Reshaping an antibody Fv against a Thiomicrorhabdus helix-hairpin-helix protein

The surface covered by this antibody Fv was a patch of short helices and loops on a helix-hairpin-helix domain-containing protein from Thiomicrorhabdus. Acidic and amide side chains ran across it, along with a cysteine-glycine turn, and a second helix-to-loop junction lay alongside. All structures and binding outcomes here were computed, with no measured affinity behind them.

Target sequence, possibly one domain of the protein: MNKSYDTLQSVPGIGPKISQKLHRLGIHHPQDLCGQDPQNLYDSYQKLVGHPVDRCLLYVFRCAVYYCETAEPEAERLKWWFWKDQRETESNPN

Starting Fv: VH: EVQLQESGPSLVKPSQTLSLTCSVTGDSVKNRAWSWIRKFPGNKLEYMGYIAYRGGTYYHPSLKSRISITRDTSKNQYYLQLNSVTTEDTATYYCASVRLEVWGAGTTVTVSS VL: DIVLTQSPATLSVTPGDSVSLSCRASQSGLGQLHWYQQKSHESPRLLIKYIDQRASGIPSRFSGSGSGTDFTLSINSVETEDFGMYFCQQRLGSLYTFGGGTKLEIK

Predicted structure:
Amino acid sequence: MNKSYDTLQSVPGIGPKISQKLHRLGIHHPQDLCGQDPQNLYDSYQKLVGHPVDRCLLYVFRCAVYYCETAEPEAERLKWWFWKDQRETESNPN
Amino acid sequence: EVQLQESGPSLVKPSQTLSLTCSVTGDSVKNRAWSWIRKFPGNKLEYMGYIAYRGGTYYHPSLKSRISITRDTSKNQYYLQLNSVTTEDTATYYCASVRLEVWGAGTTVTVSS
Amino acid sequence: DIVLTQSPATLSVTPGDSVSLSCRASQSGLGQLHWYQQKSHESPRLLIKYIDQRASGIPSRFSGSGSGTDFTLSINSVETEDFGMYFCQQRLGSLYTFGGGTKLEIK
């Protein structure tokens, strides 16, 4: 068994499959996520594979970038589903 | 809006350490990664490195033995140290956000006896 | 090692001309190619991100194009405020590389 571990998998929400997607985007280490635009990572991945991809991947990327850039991340924000889209027009402001 | 401002000496002697400060307003220095870039006479830009909390630091390989980037969250500042400078380190030094979307005004440092 | 080669080094034009500035990378950056403008005595300003996306507030006369290792910044109808230096920049992983720049100057 290869003892080398993929350090990307230490990032919340990144398992072996998502780590491999990030490798194809030139992201190999947690530090490579610093300053990345999650929307650009998601769009680039869809371009790379040639078809639309579930938006959950975008939410995972948002979470991952937050984790890698934030000194004291909040526990609730380390759940990738926290990063789902929210639409202001869907909240009832009145 | 995020604003960055460099400060430090304009003249440093060869073999000494260059130390610069970037003051950040409009955001907390702990919330993202921050960069140092320099522009040499002749208009060449060199990315020097960045500091991020979880990703640690990244330094350009040519500078790795001489450079240190640190931060002080209580002052909302981050810093560049470049050891053992030579006249080839004469440049305008910029702080910037890691995506290079927000830049400081730059500070010119001359290394001369 | 990644090298970005910009050409020409200097481009002399009259306001109203349309121009193209070239950037060639020694390796693909997987779409992370950006363009900056730097005028005299100013800091660099982001113009184009990710090959072809204008940054906020950038006039539509600026556009980017290219793929793989060959990239172009186009300025349609140069205005007097456009003279200065133009740099391409590529990120691959955590490695940031700048091109040598093209100086756009008045003829």

Binder residues carry H: or L: for the heavy or light chain and are numbered sequentially along each. Residues without a prefix belong to the target. Each candidate was made from the best design so far and compared with it.

With H:G55->I / L:Y50->L, predicted affinity was essentially unchanged. In CDR-H2, isoleucine reached P30, Q31 and C34, where glycine had made no steady contact. In CDR-L2, leucine lay against D37 and N40 as tyrosine had. The extra packing brought no net benefit, and the starting design stayed.

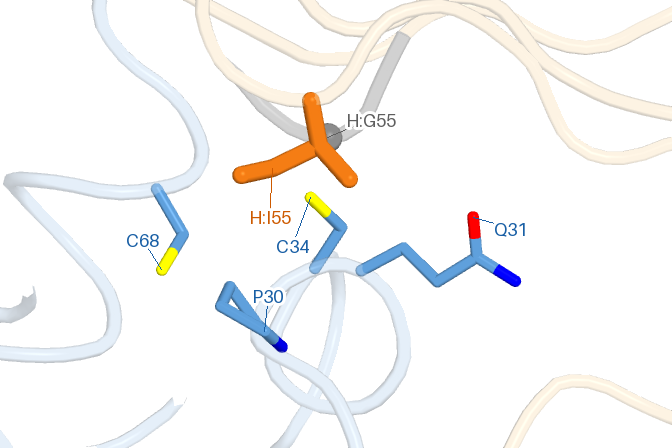
H:G55->I near P30, Q31, C34 and C68, with the old side chain gray, the new one orange and target residues blue, as in all close-ups. Here and below, any dashes link polar atoms that lie close in one sampled model; the description keeps to bonds found in a majority of the models.

The candidate L:Y50->T / L:S94->Y ranked far lower and could not be placed reliably on the target. Threonine offered less surface for D37 and N40. In CDR-L3, L:S94 had hydrogen-bonded to D32 through both backbone and side chain, an arrangement a bulky ring may not have suited.

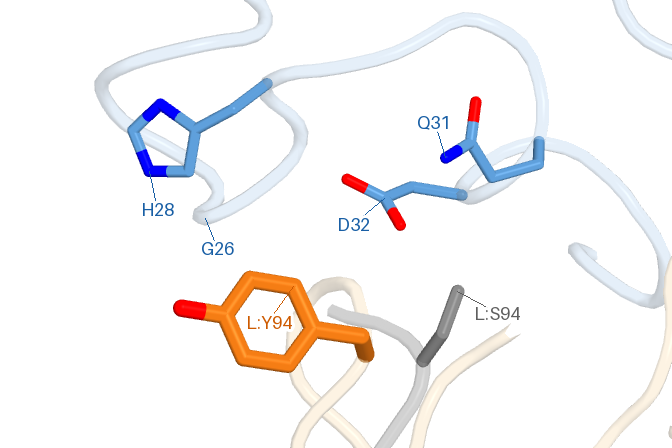
L:S94->Y with G26, H28, Q31 and D32.

Predicted affinity fell sharply with H:K30->N / L:S94->N, and the binding mode was uncertain. H:K30, in CDR-H1, had made a backbone-to-backbone hydrogen bond with A71, which asparagine could in principle keep. That cast some suspicion on losing the serine at D32, without establishing it as the cause.

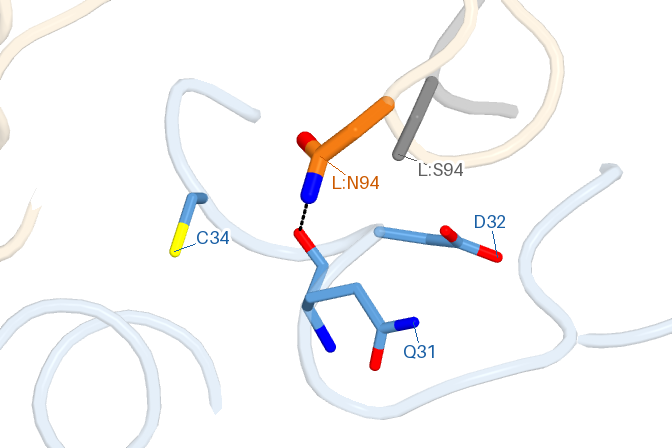
L:S94->N beside Q31, D32 and C34.

H:R99->Y / L:Y50->N was expected to be a much weaker binder. No dependable complex emerged. The CDR-H3 arginine had rested on G35 and bonded to the backbone of G35 and Q36. Tyrosine lacks the guanidinium group that suits exposed carbonyls, while asparagine removed the ring from D37 and N40.

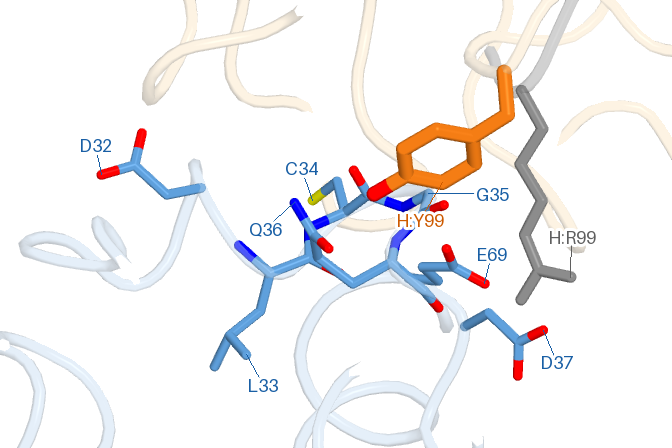
H:R99->Y laid onto the earlier design's pose, with the target stretch from D32 to D37 and E69.

H:R32->K / L:G31->Q ranked higher. In CDR-L1, glutamine packed against S44 and hydrogen-bonded to K47, where glycine had held no lasting contact. The CDR-H1 lysine only grazed E69, like the arginine before it. Elsewhere H:R54 gained a bond to the A71 backbone and L:L30 left L25. The long amide's reach to the helix was the likelier explanation, and both substitutions were carried forward.

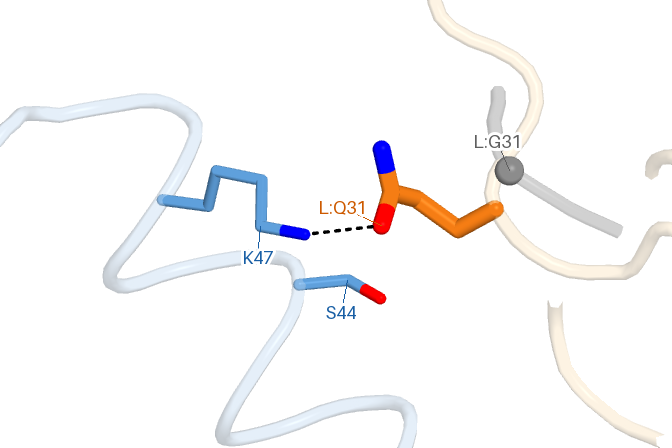
L:G31->Q with S44 and K47.

For H:N31->V / H:Y50->R, predicted affinity was far lower, and the model settled on no trustworthy arrangement. H:N31 in CDR-H1 had only brushed E69 and T70, whereas H:Y50 in CDR-H2 had bonded to the Q31 backbone. Arginine can donate such a bond, but perhaps could not reproduce the rigid ring's positioning.

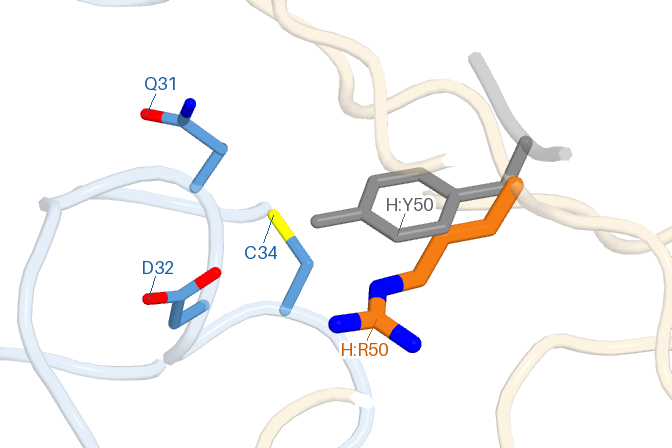
H:Y50->R near Q31, D32 and C34.

Predicted affinity increased with H:G55->A / L:A55->V. The heavy-chain alanine exchanged glycine's backbone bond with C68 for packing against Q31. The CDR-L2 position stayed clear of the target with either residue. A methyl group may have fitted neatly beside Q31, though an indirect contribution from valine remained possible. This became the best design so far.

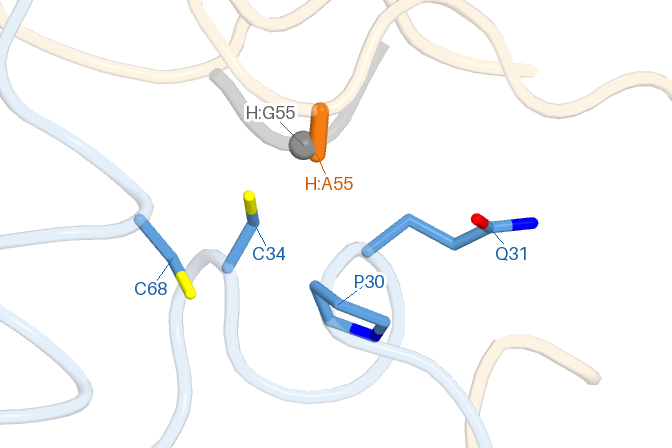
H:G55->A with P30, Q31, C34 and C68.

The pair H:Y53->F / H:A55->G ranked lower. In CDR-H2, phenylalanine spread along Y67 through A71, where tyrosine had packed only against A71. Glycine, however, gave up Q31, and H:R54 lost its A71 bond and P73 packing. Broader ring contact and a new H:K30 salt bridge to E72 apparently did not compensate.

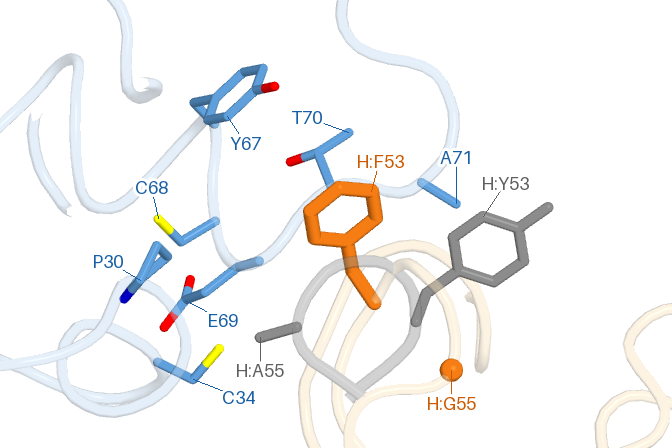
H:Y53->F / H:A55->G with P30, C34 and the stretch from Y67 to A71.

H:A55->Q / L:R91->V brought a large decrease in predicted affinity. Glutamine extended alanine's Q31 contact to P30, C34 and C68. In CDR-L3, valine scarcely reached Q36 and could not replace arginine's bonds to the D32 and C34 backbone. Since a larger H:55 residue had appeared in a neutral candidate, losing the arginine seemed the likelier cost.

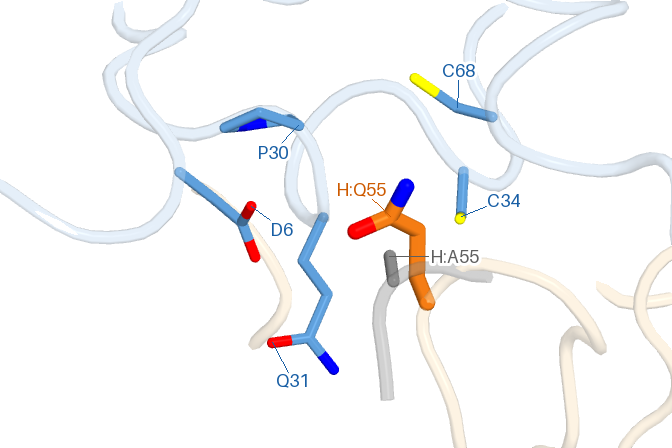
H:A55->Q among D6, P30, Q31, C34 and C68.

H:Y50->A / H:A52->N, both in CDR-H2, ranked much lower. Alanine lost the tyrosine's bond to the Q31 backbone. Asparagine touched and bonded to Q31, replacing the old alanine's contact with C34, while H:R54 let go of A71 and P73. The new bond evidently did not offset these losses.

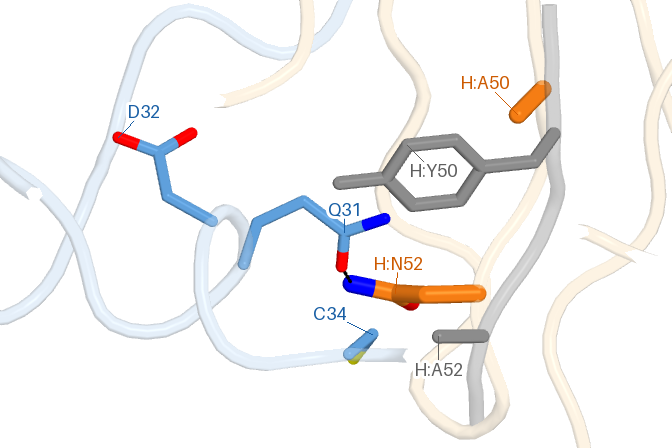
H:A52->N / H:Y50->A with Q31, D32 and C34.

With H:Y50->P / H:R99->H, the Fv was expected to be a weaker binder. Proline no longer held Q31. The shorter histidine stayed against G35 but lost arginine's bonds to the G35 and Q36 backbone and its packing with D37. Either loss of backbone recognition could have accounted for the decline.

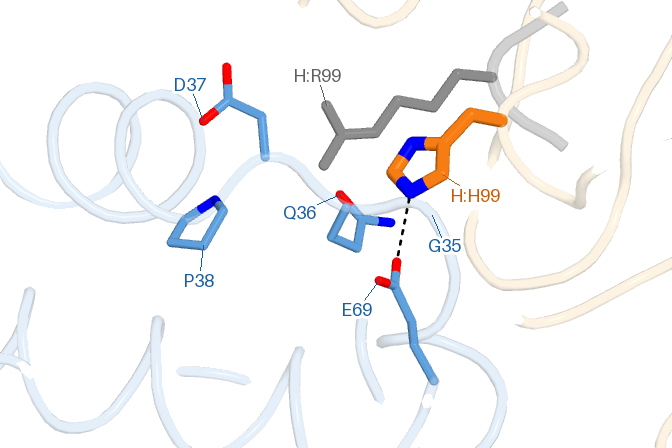
H:R99->H near G35, Q36, D37, P38 and E69.

Predicted affinity dropped steeply for H:A33->Y / L:G93->K. The CDR-H1 tyrosine packed against C34 and G35, and the CDR-L3 lysine against H28 and D32, where the small originals had made only glancing contacts. Meanwhile H:Y50 shifted its bond off the Q31 backbone and H:R99 lost the Q36 backbone. The added bulk probably displaced these neighbours.

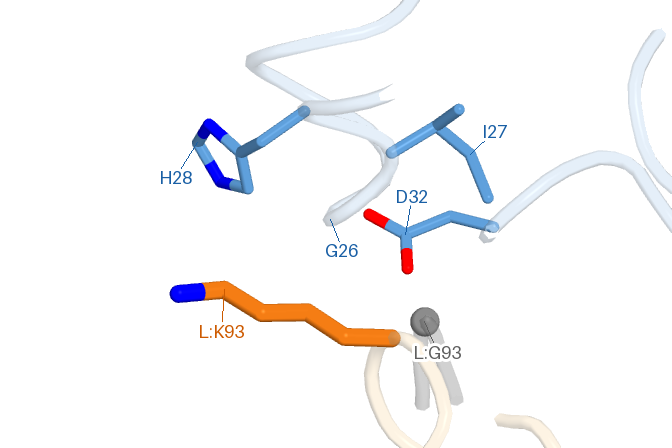
L:G93->K with G26, I27, H28 and D32.

The CDR-H2 pair H:A52->P / H:T57->P ranked higher. H:P52 packed against Q31 instead of alanine's partner C34, while position H:57 remained off the target. Nearby, H:K30 formed a salt bridge with E72, H:N31 bonded to the A71 backbone, and H:K32 paired backbones with E69. Proline restricts backbone motion, so a stiffer CDR-H2 may have helped seat CDR-H1. Both prolines were kept.

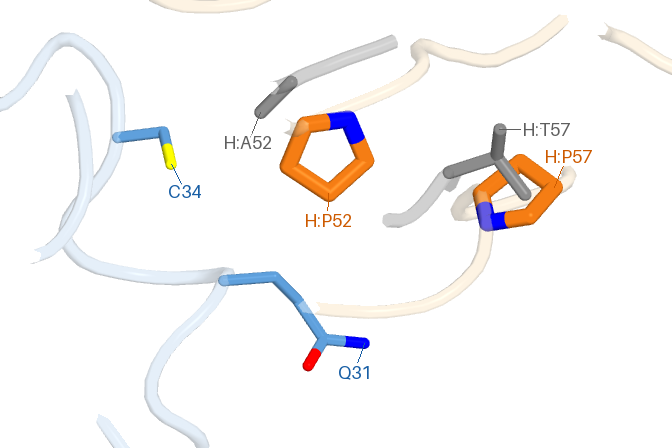
H:A52->P / H:T57->P with Q31 and C34.

H:P52->A / L:G93->N was expected to bind far more weakly. Alanine lost the Q31 packing, and asparagine, like glycine, only skimmed G26 and D32. The H:N31 and H:K32 bonds disappeared. This fitted a role for H:P52 in seating CDR-H1, although L:93 might also have needed glycine's conformational freedom.

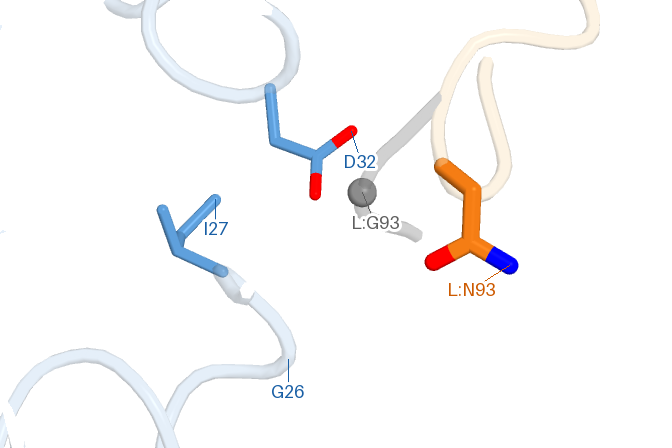
L:G93->N beside G26, I27 and D32.

H:R54->I / L:Q32->L ranked far lower, leaving the docking in doubt. The CDR-H2 arginine had bonded to the backbone of Y67, T70 and A71 while lying against Y67 and P73, a natural arrangement at a helix end with free carbonyls. The CDR-L1 glutamine had bonded to Q36. Neither hydrocarbon side chain could supply these bonds.

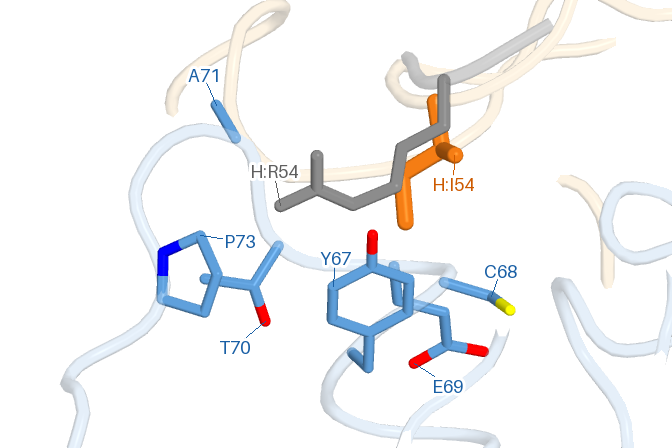
H:R54->I with the stretch from Y67 to A71 and P73.

After H:K32->H / H:V98->L, predicted affinity was much lower. Histidine lost lysine's backbone pairing with E69, and the CDR-H3 leucine lacked even valine's faint contact with C34 and G35. H:K30 and H:N31 also lost their hold on A71 and E72. CDR-H1 appeared to have slipped, but the contacts did not reveal which substitution moved it.

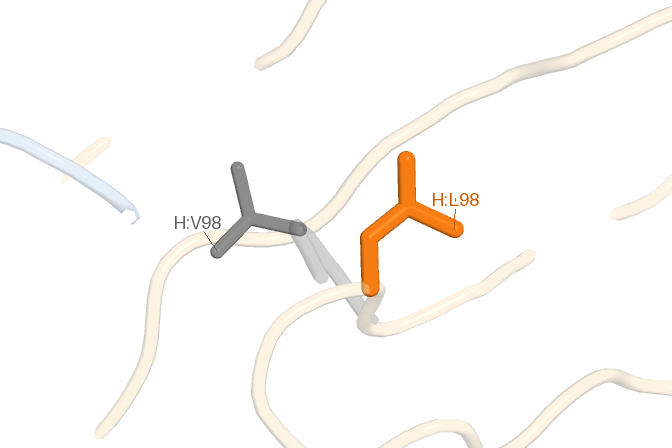
H:V98->L, with the old binder laid onto the new pose and no target residue close enough to draw.

The candidate L:Y50->F / L:S94->G ranked much lower. Phenylalanine preserved the packing against D37 and N40, but glycine lost serine's bond to D32. The H:N31 and H:K32 bonds also went, despite new light-chain contacts with L25 and S44. As with the other replacements of this serine, the result suggested that its small hydroxyl mattered, though it was never changed alone.

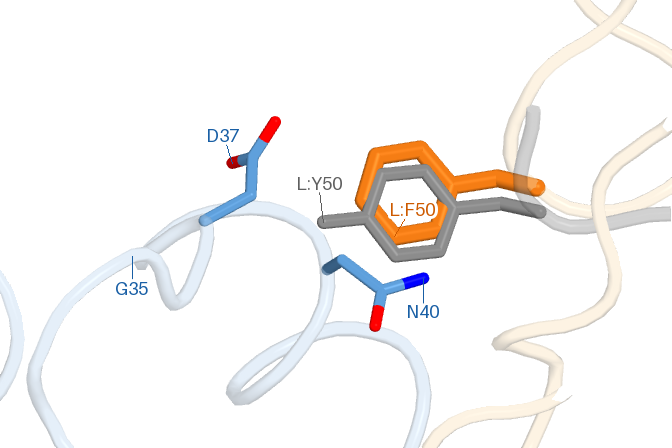
L:Y50->F with G35, D37 and N40.

The best design overall carried H:R32->K / H:A52->P / H:G55->A / H:T57->P / L:G31->Q / L:A55->V. It ranked far higher than the start, and its interface was modelled with confidence.

Final Fv: VH: EVQLQESGPSLVKPSQTLSLTCSVTGDSVKNKAWSWIRKFPGNKLEYMGYIPYRAGPYYHPSLKSRISITRDTSKNQYYLQLNSVTTEDTATYYCASVRLEVWGAGTTVTVSS VL: DIVLTQSPATLSVTPGDSVSLSCRASQSGLQQLHWYQQKSHESPRLLIKYIDQRVSGIPSRFSGSGSGTDFTLSINSVETEDFGMYFCQQRLGSLYTFGGGTKLEIK

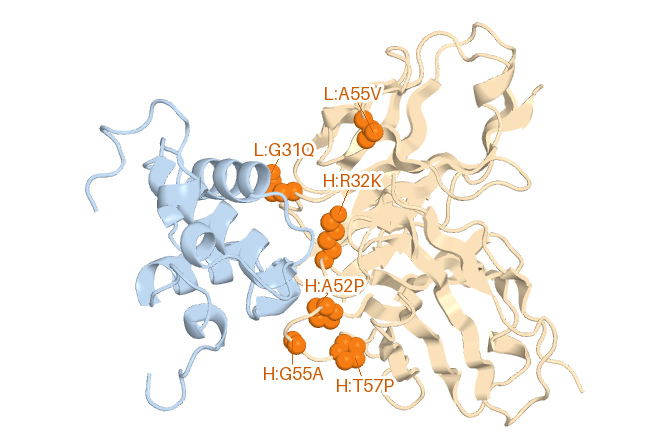
The whole final complex, with the target pale blue, the binder pale orange and side chains differing from the start as orange spheres.

The predictions favored a binder that recognized this target's exposed backbone: arginine at H:54 for Y67, T70 and A71, at H:99 for G35 and Q36, and at L:91 for D32 and C34, with tyrosine at H:50 for Q31. Polar partners completed the hold, with L:S94 at D32, L:Q32 at Q36, L:Q31 at S44 and K47, and H:K30, H:N31 and H:K32 along E69 to E72. Compact proline at H:52 and alanine at H:55 suited Q31, while D37 and N40 accepted tyrosine or apparently leucine at L:50.

They disfavored added bulk at H:33 and L:93, short polar residues at L:50, and trading hydrogen-bond donors for extra packing. Because substitutions came in pairs, each single-position preference remained an inference.